The starting design is a 79-residue minibinder that lays its strand alongside a strand of its target, a DUF3467 domain-containing protein from Myxococcia. All structures and binding effects here come from computation, not measurement.

Target: MSDERSKTVQIQVDLDPETAQGMYVNMAMVNHTDGEFTIDFIYVQPQAPKAKVRARIISSPRHTKRLLVALADAVEKFERKHGPITLDESAPSGHILN

Starting design: NDLADNDIYFVLLGDYDKESEEMLEAYLAVLSYFYKRTAKAAAKAEGEARENYEEQLRQLERYADALRRALARKRRARQ

Modelled complex:
Amino acid sequence: MSDERSKTVQIQVDLDPETAQGMYVNMAMVNHTDGEFTIDFIYVQPQAPKAKVRARIISSPRHTKRLLVALADAVEKFERKHGPITLDESAPSGHILN
Amino acid sequence: NDLADNDIYFVLLGDYDKESEEMLEAYLAVLSYFYKRTAKAAAKAEGEARENYEEQLRQLERYADALRRALARKRRARQ
């Protein structure tokens, strides 16, 4: 039995309990300036009705594009395994007018 | 919290046909709020900024139309 000691830097990714429970959102807004993207995750509730920004994520244009690519790859892999994700037929297909 | 007005893209994440009528009406109310706000901004803007706001208005209208269709389907299914 050999005990191998590494002097390389080790890292842990911590996930505290409050963050681990997550948050429910049902709407998002994406906007950008020259230097950053902002993604607001919003909870819309039916009573009174109210909408609350529950999280605001700020990232560079480069990091945002990398996230977009990663999400597209993840969805494609999911669909290969589980079949197509069907979006709501009433989702905005748009009415095309002249 | 002020929301940035610049180049805003809206995304509804819910599954419209599975949402309650109350939730669909709440989505429509939120879209109406943003529509009014965006229309005021568009009226004051010129050039590219105005074109961006007008595209946002078209997006909001497409979502609203989709939600109204889903709401109509649910009301018919109740009968």

Binder Tyr9, Val11 and Leu13 form backbone hydrogen bonds with target Val30, Ala28 and Asn26. The binder's first helix covers target Met27, Val44 and Pro46, and its second meets the target loop around Ser90. Each variant edits the reference, the best binder so far, and its edits carry forward only if it becomes the new reference.

## Variant 1

Binder Val11 pairs with target Ala28, Leu13 and Tyr27 flank target Asn26, and Arg73 has no steady partner. Would V11I, L13F, Y27F and R73V make a stronger or weaker binder?

Prediction: Neither; comparable to before. Ile11 adds packing against target Ala28 and Val30, and Phe13 reaches target Phe41, without evident benefit.

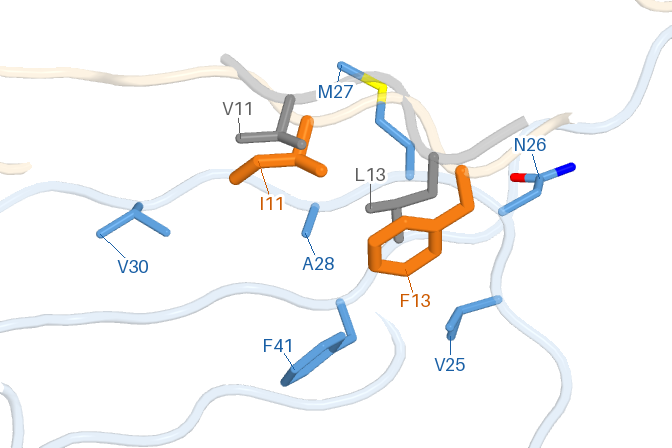
L13F and V11I, old side chains gray and new orange, with target Val25 to Ala28, Val30 and Phe41 in blue. The close-ups each come from a single predicted structure, whose polar contacts are dashed; the text counts only contacts that most of the models share.

## Variant 2

Binder Asp7 rests on target His32, while Glu22 grazes target Pro46 and Gln47. Do D7V and E22M make a better or worse binder?

Prediction: Neither; it stays comparable. Val7 keeps the histidine contact, and Met22 settles against the pair that glutamate only brushed.

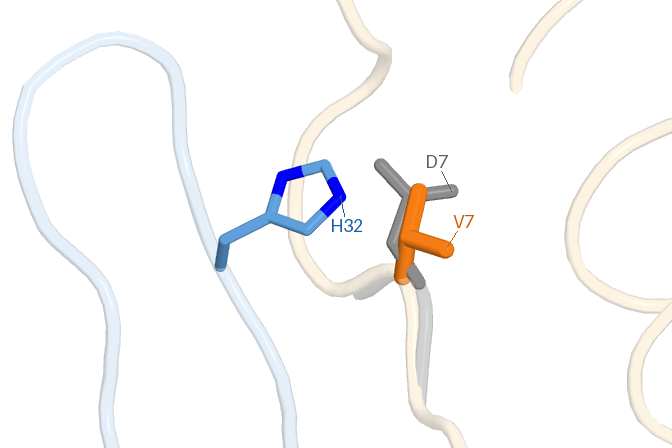
D7V beside target His32.

## Variant 3

Binder Asp7 touches target His32, and Phe34 covers target Met27 and Met29. Do D7E and F34R reduce binding?

Prediction: No, binding holds. Glu7 keeps its contact, while Arg34 loses most of the methionine packing. A new salt bridge from binder Arg73 to target Glu89 may compensate.

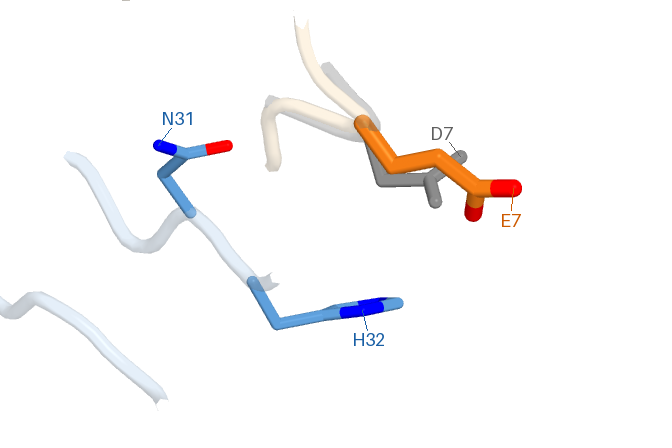
D7E beside target Asn31 and His32.

## Variant 4

Binder Leu12 lies against target Met27, and Ala66 against target Ser90. Is L12Y with A66M a gain or a loss for binding?

Prediction: Seemingly a loss. No reliable bound arrangement emerges. Either larger side chain might crowd the interface.

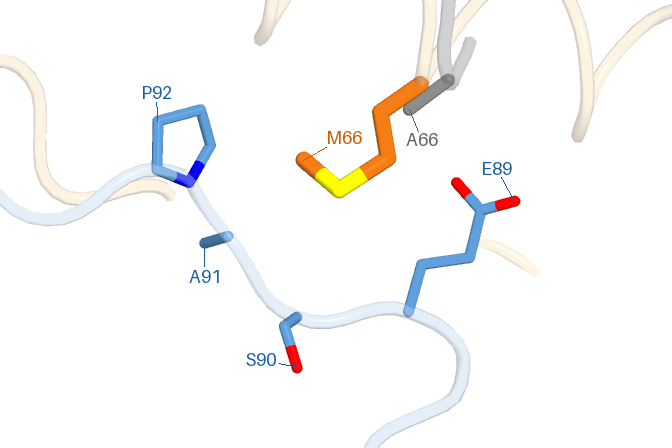
A66M near target Glu89 to Pro92.

## Variant 5

Binder Phe34 contacts target Met27 and Met29, and Tyr63 meets target Pro92. Would a variant with F34T and Y63I bind less well than the reference?

Prediction: No, about as well. Both positions lose steady contact, while binder Tyr16 gains a hydrogen bond to target Ser90. Neither replaced ring appears essential.

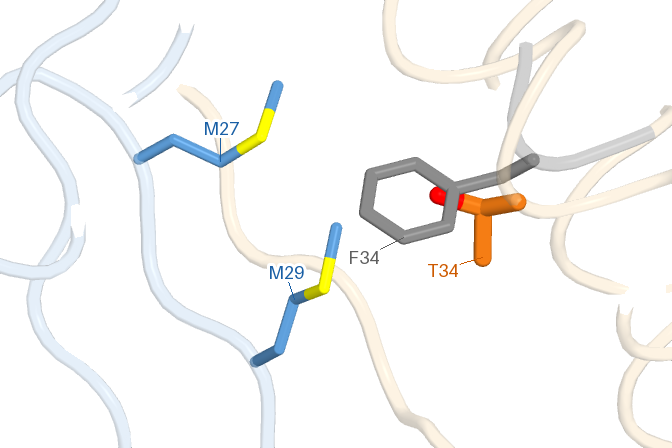
F34T near target Met27 and Met29.

## Variant 6

Binder Phe10, Leu13, Val30 and Phe34 surround target Met27. With F10S, L13Q, V30M and F34V, would binding be stronger or weaker?

Prediction: Weaker. The binder cannot be placed with confidence. Polar serine and glutamine probably make a poor cover for the hydrophobic methionine, though no edit is isolated.

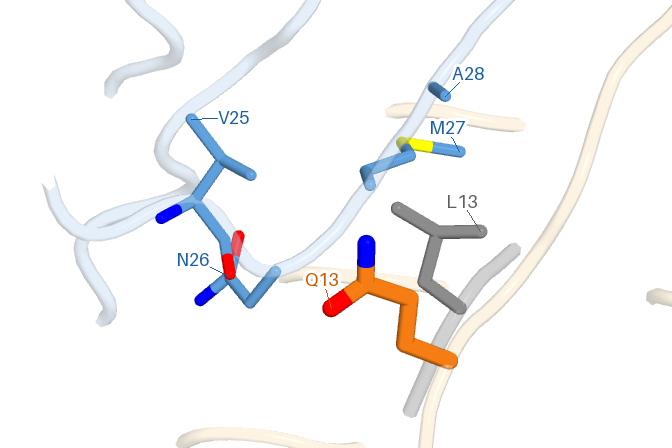
L13Q beside target Val25 to Ala28.

## Variant 7

Binder Leu13 touches target Val25 to Met27, Asp15 lies near target Asp88, and Met23 and Ala26 meet target Pro46. Do L13M, D15N, M23E and A26Q give a better or worse binder?

Prediction: A worse binder. Its placement is uncertain, so contacts cannot explain the loss.

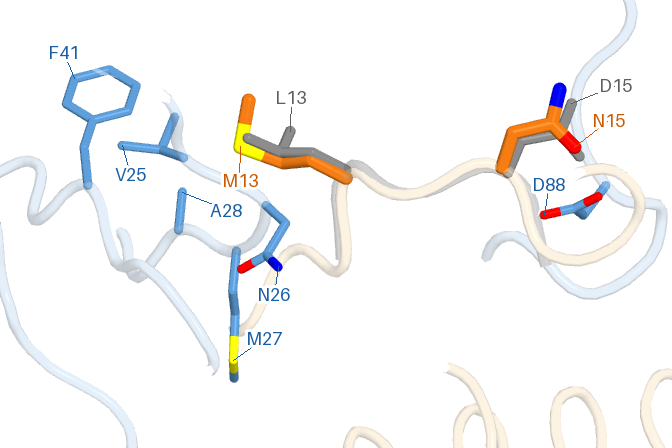
L13M and D15N with target Val25 to Ala28, Phe41 and Asp88.

## Variant 8

Binder Asp5 has no steady partner, and Met23 leans on target Pro46. Do D5N and M23Q reduce binding?

Prediction: No, they increase it, and this becomes the reference. Gln23 keeps the proline contact and hydrogen-bonds to the backbone of target Val44, while Asn5 skims target His32 and Thr33. The amide's added bond may help, but the edits are not separated.

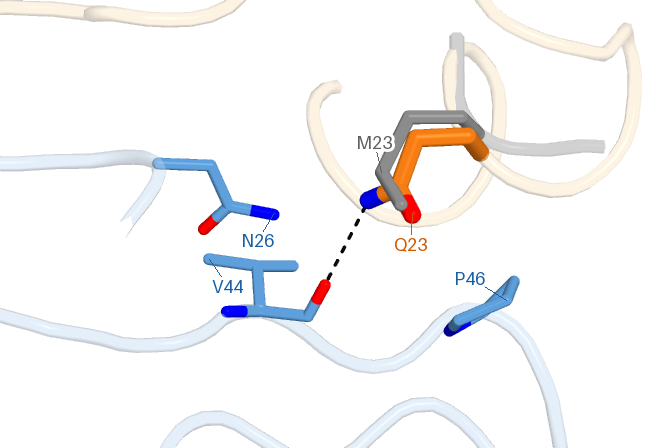
M23Q with target Asn26, Val44 and Pro46.

## Variant 9

Binder Leu12 sits on target Met27, and Ala26 on target Pro46. Are L12E and A26G together a gain or a loss?

Prediction: Seemingly a loss. No dependable complex emerges. Both edits remove nonpolar surface, which plausibly loosens the packing.

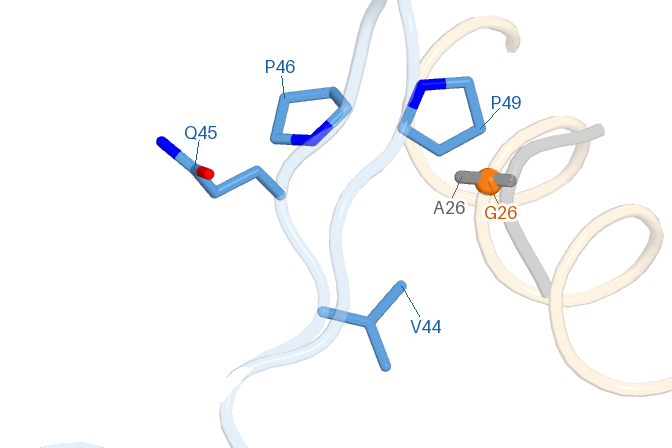
A26G near target Val44 to Pro46 and Pro49.

## Variant 10

Binder Asp17 lies near target Asp88, Ala26 contacts target Pro46, and Arg62 and Ala66 brush target Pro92 and Glu89. With D17I, A26R, R62E and A66N, would the design bind less well?

Prediction: Yes, far less well. It finds no convincing position. Arginine may be too bulky beside the proline, though the other edits could also be responsible.

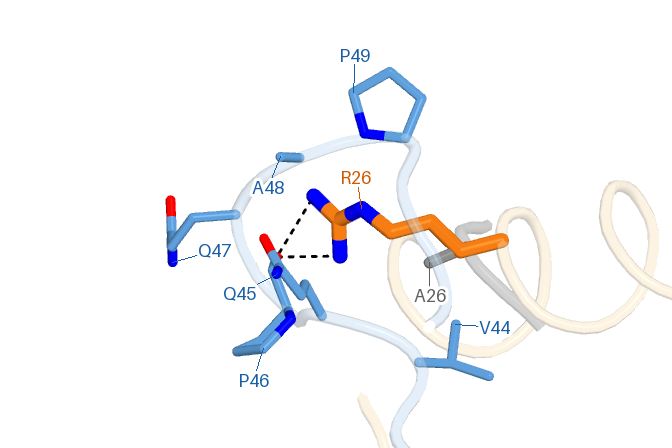
A26R beside target Val44 to Pro49.

## Variant 11

Binder Leu12 and Leu13 both press against target Met27. Would L12V and L13E leave binding stronger or weaker?

Prediction: Weaker. Val12 still reaches the methionine; Glu13 loses it but keeps its backbone bond. The binder shifts, and its Tyr16 loses a hydrogen bond to target Asp88. A charge probably suits this hydrophobic patch poorly.

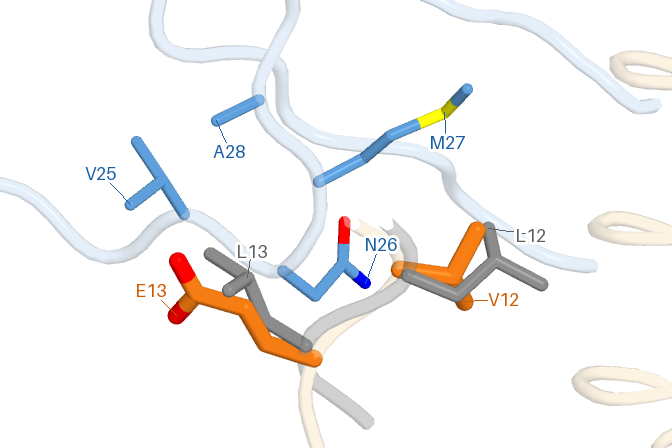
L13E and L12V beside target Val25 to Ala28.

## Variant 12

Binder Asp7 and Phe10 touch target His32 and Met29, while Tyr9 and Gly14 pair with the target backbone at Val30 and Asn26. Do D7N, Y9V, F10Y and G14A make a better or worse binder?

Prediction: A far better binder, and the new reference. Asn7 hydrogen-bonds to the backbone of target His32, Tyr10 spans target Met27 and Met29, and Val9 stays paired, although Ala14 loses its bond. The new contacts and valine's preference for strands may all contribute.

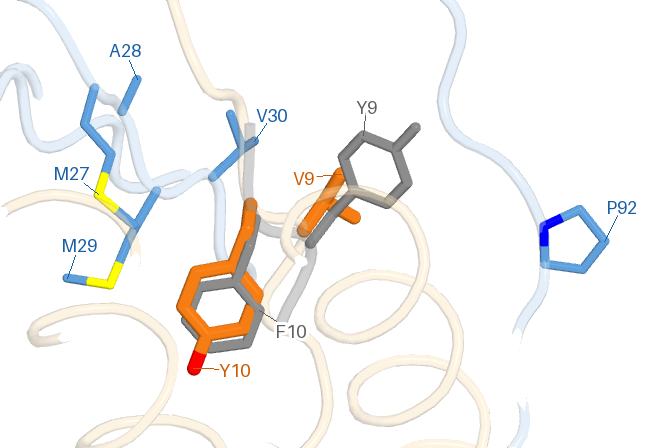
Y9V and F10Y with target Met27 to Val30 and Pro92.

## Variant 13

Binder Asn5 touches target Asn31; Tyr27 contacts target Val44 and hydrogen-bonds to target Asn26. Do N5S and Y27F reduce binding?

Prediction: No, they increase it, and both join the reference. Ser5 hydrogen-bonds to target Asn31, Phe27 keeps the packing without the hydroxyl's bond, and binder Glu22 gains a bond to target Gln47. Variant 1 included Y27F without gain, which hints at a role for serine.

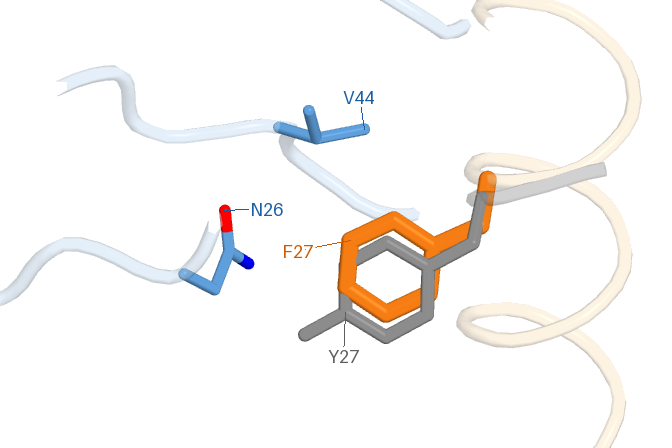
Y27F beside target Asn26 and Val44.

## Variant 14

Binder Ile8 rests on target Met29 and Asn31, and Gln23 bonds to target Val44. Is I8A with Q23M a gain or a loss?

Prediction: Seemingly a large loss. Met23 cannot keep that bond, and the binder shifts: Ala8 now pairs with target Val30, while binder Ser5 and Asn7 lose their hydrogen bonds. Isoleucine's bulk may help keep the strands aligned.

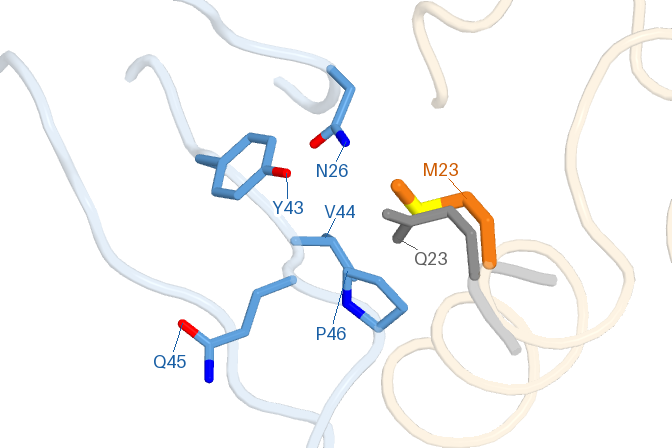
Q23M with target Asn26 and Tyr43 to Pro46.

## Variant 15

Binder Ser5 bonds to target Asn31, Ala14 grazes target Asp88, Phe34 covers target Met27 and Met29, and Arg69 forms a salt bridge with target Glu89. With S5D, A14G, F34Y and R69P, would the design bind less well?

Prediction: Yes, far less well. Tyr34 preserves the packing, but the serine's bond and the salt bridge disappear. Proline may also disrupt the second helix.

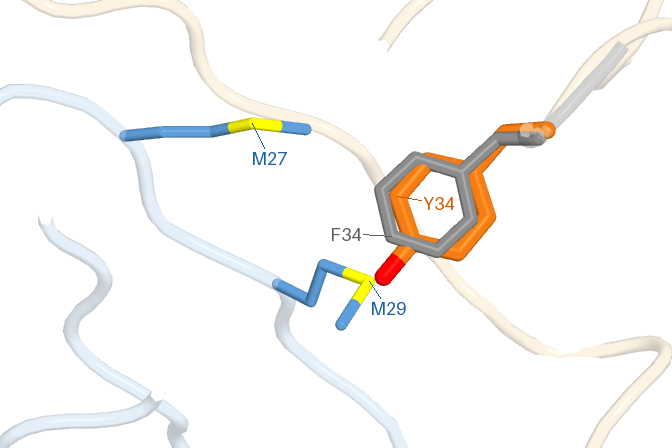
F34Y beside target Met27 and Met29.

## Variant 16

Binder Leu13 and Val30 share contact with target Met27. Would L13A and V30I make binding stronger or weaker?

Prediction: Weaker. The binder shifts, with Ile30 against target Val44, Lys50 and Ala51. Neither edited position reaches the methionine, and binder Arg69 loses its salt bridge; either loss could matter.

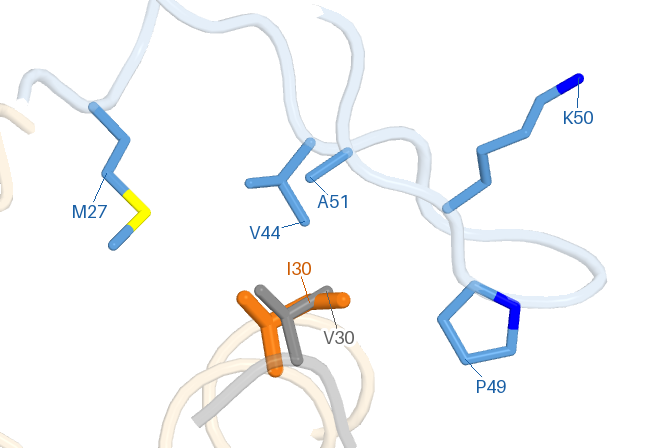
V30I with target Met27, Val44 and Pro49 to Ala51.

## Variant 17

Binder Tyr16 leans on target Asp88, and Gln23 bonds to target Val44. Do Y16P and Q23M give a better or worse binder?

Prediction: Neither; it stays comparable. Pro16 makes only glancing contact and Met23 loses the bond, but binder Ala14 gains a backbone bond to target Asn26, perhaps compensating. Tolerance of Q23M here casts suspicion on I8A in variant 14.

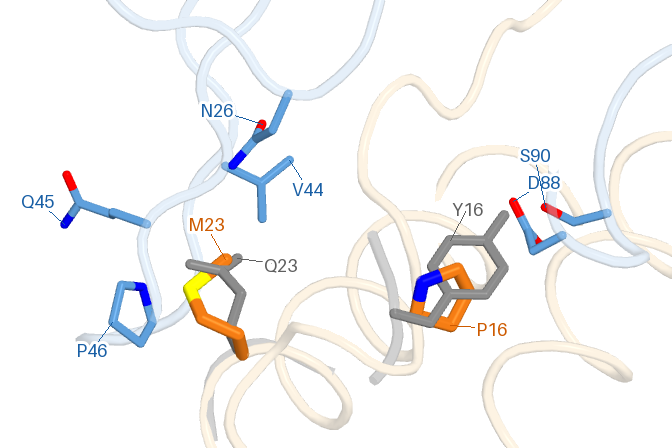
Q23M and Y16P with target Asn26, Val44 to Pro46, Asp88 and Ser90.

## Variant 18

Binder Asn7 and Gln23 bond to the target backbone, while Ile8 and Leu13 contact target Met29 and Met27. Do N7H, I8N, L13A and Q23Y reduce binding?

Prediction: Yes, greatly. Both bonds and both methionine contacts vanish, apparently outweighing a new hydrogen bond from Asn8 to target Asn31.

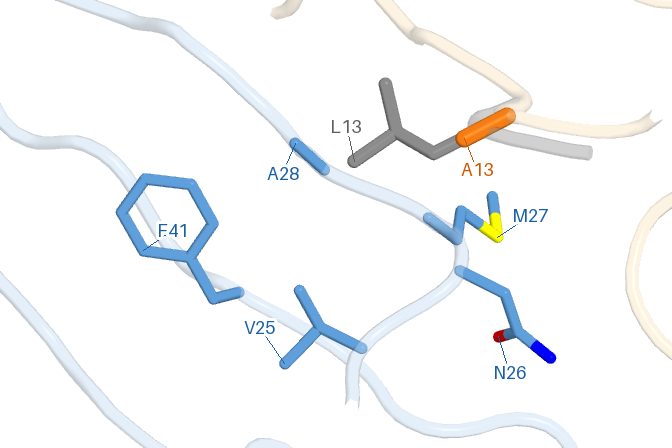
L13A with target Val25 to Ala28 and Phe41.

## What does this target want from a binder?

The best design is variant 13, predicted to bind far better than the start. Its net edits are D5S, D7N, Y9V, F10Y, G14A, M23Q and Y27F.

Final design: NDLASNNIVYVLLADYDKESEEQLEAFLAVLSYFYKRTAKAAAKAEGEARENYEEQLRQLERYADALRRALARKRRARQ

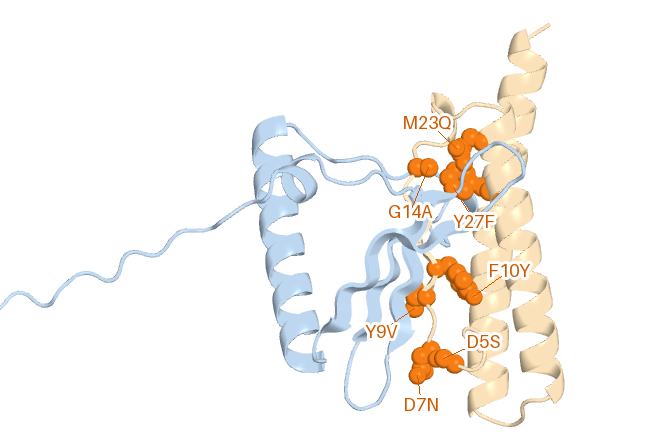
The final complex, with the target pale blue, the binder pale orange and side chains that differ from the start as orange spheres.

The predictions favor backbone pairing from binder positions 9, 11 and 13 to target Val30, Ala28 and Asn26, with hydrophobic or aromatic side chains at binder 8, 10, 12, 13 and 30 covering target Met27 and Met29. Around this core they favor neutral hydrogen-bonding groups at binder 5, 7 and 23, though methionine can serve at 23. The best design also has small Ala26 against target Pro46, aromatic Phe27 against target Val44, and Arg69 and Arg73 opposite target Glu89. Binder positions 16, 34 and 63 appear more forgiving.

Because edits come in groups, the cautions are inferences. The predictions disfavor small or polar replacements for binder Ile8 and Leu13, changes to its Leu12 or Ala26, and proline in place of its helical Arg69.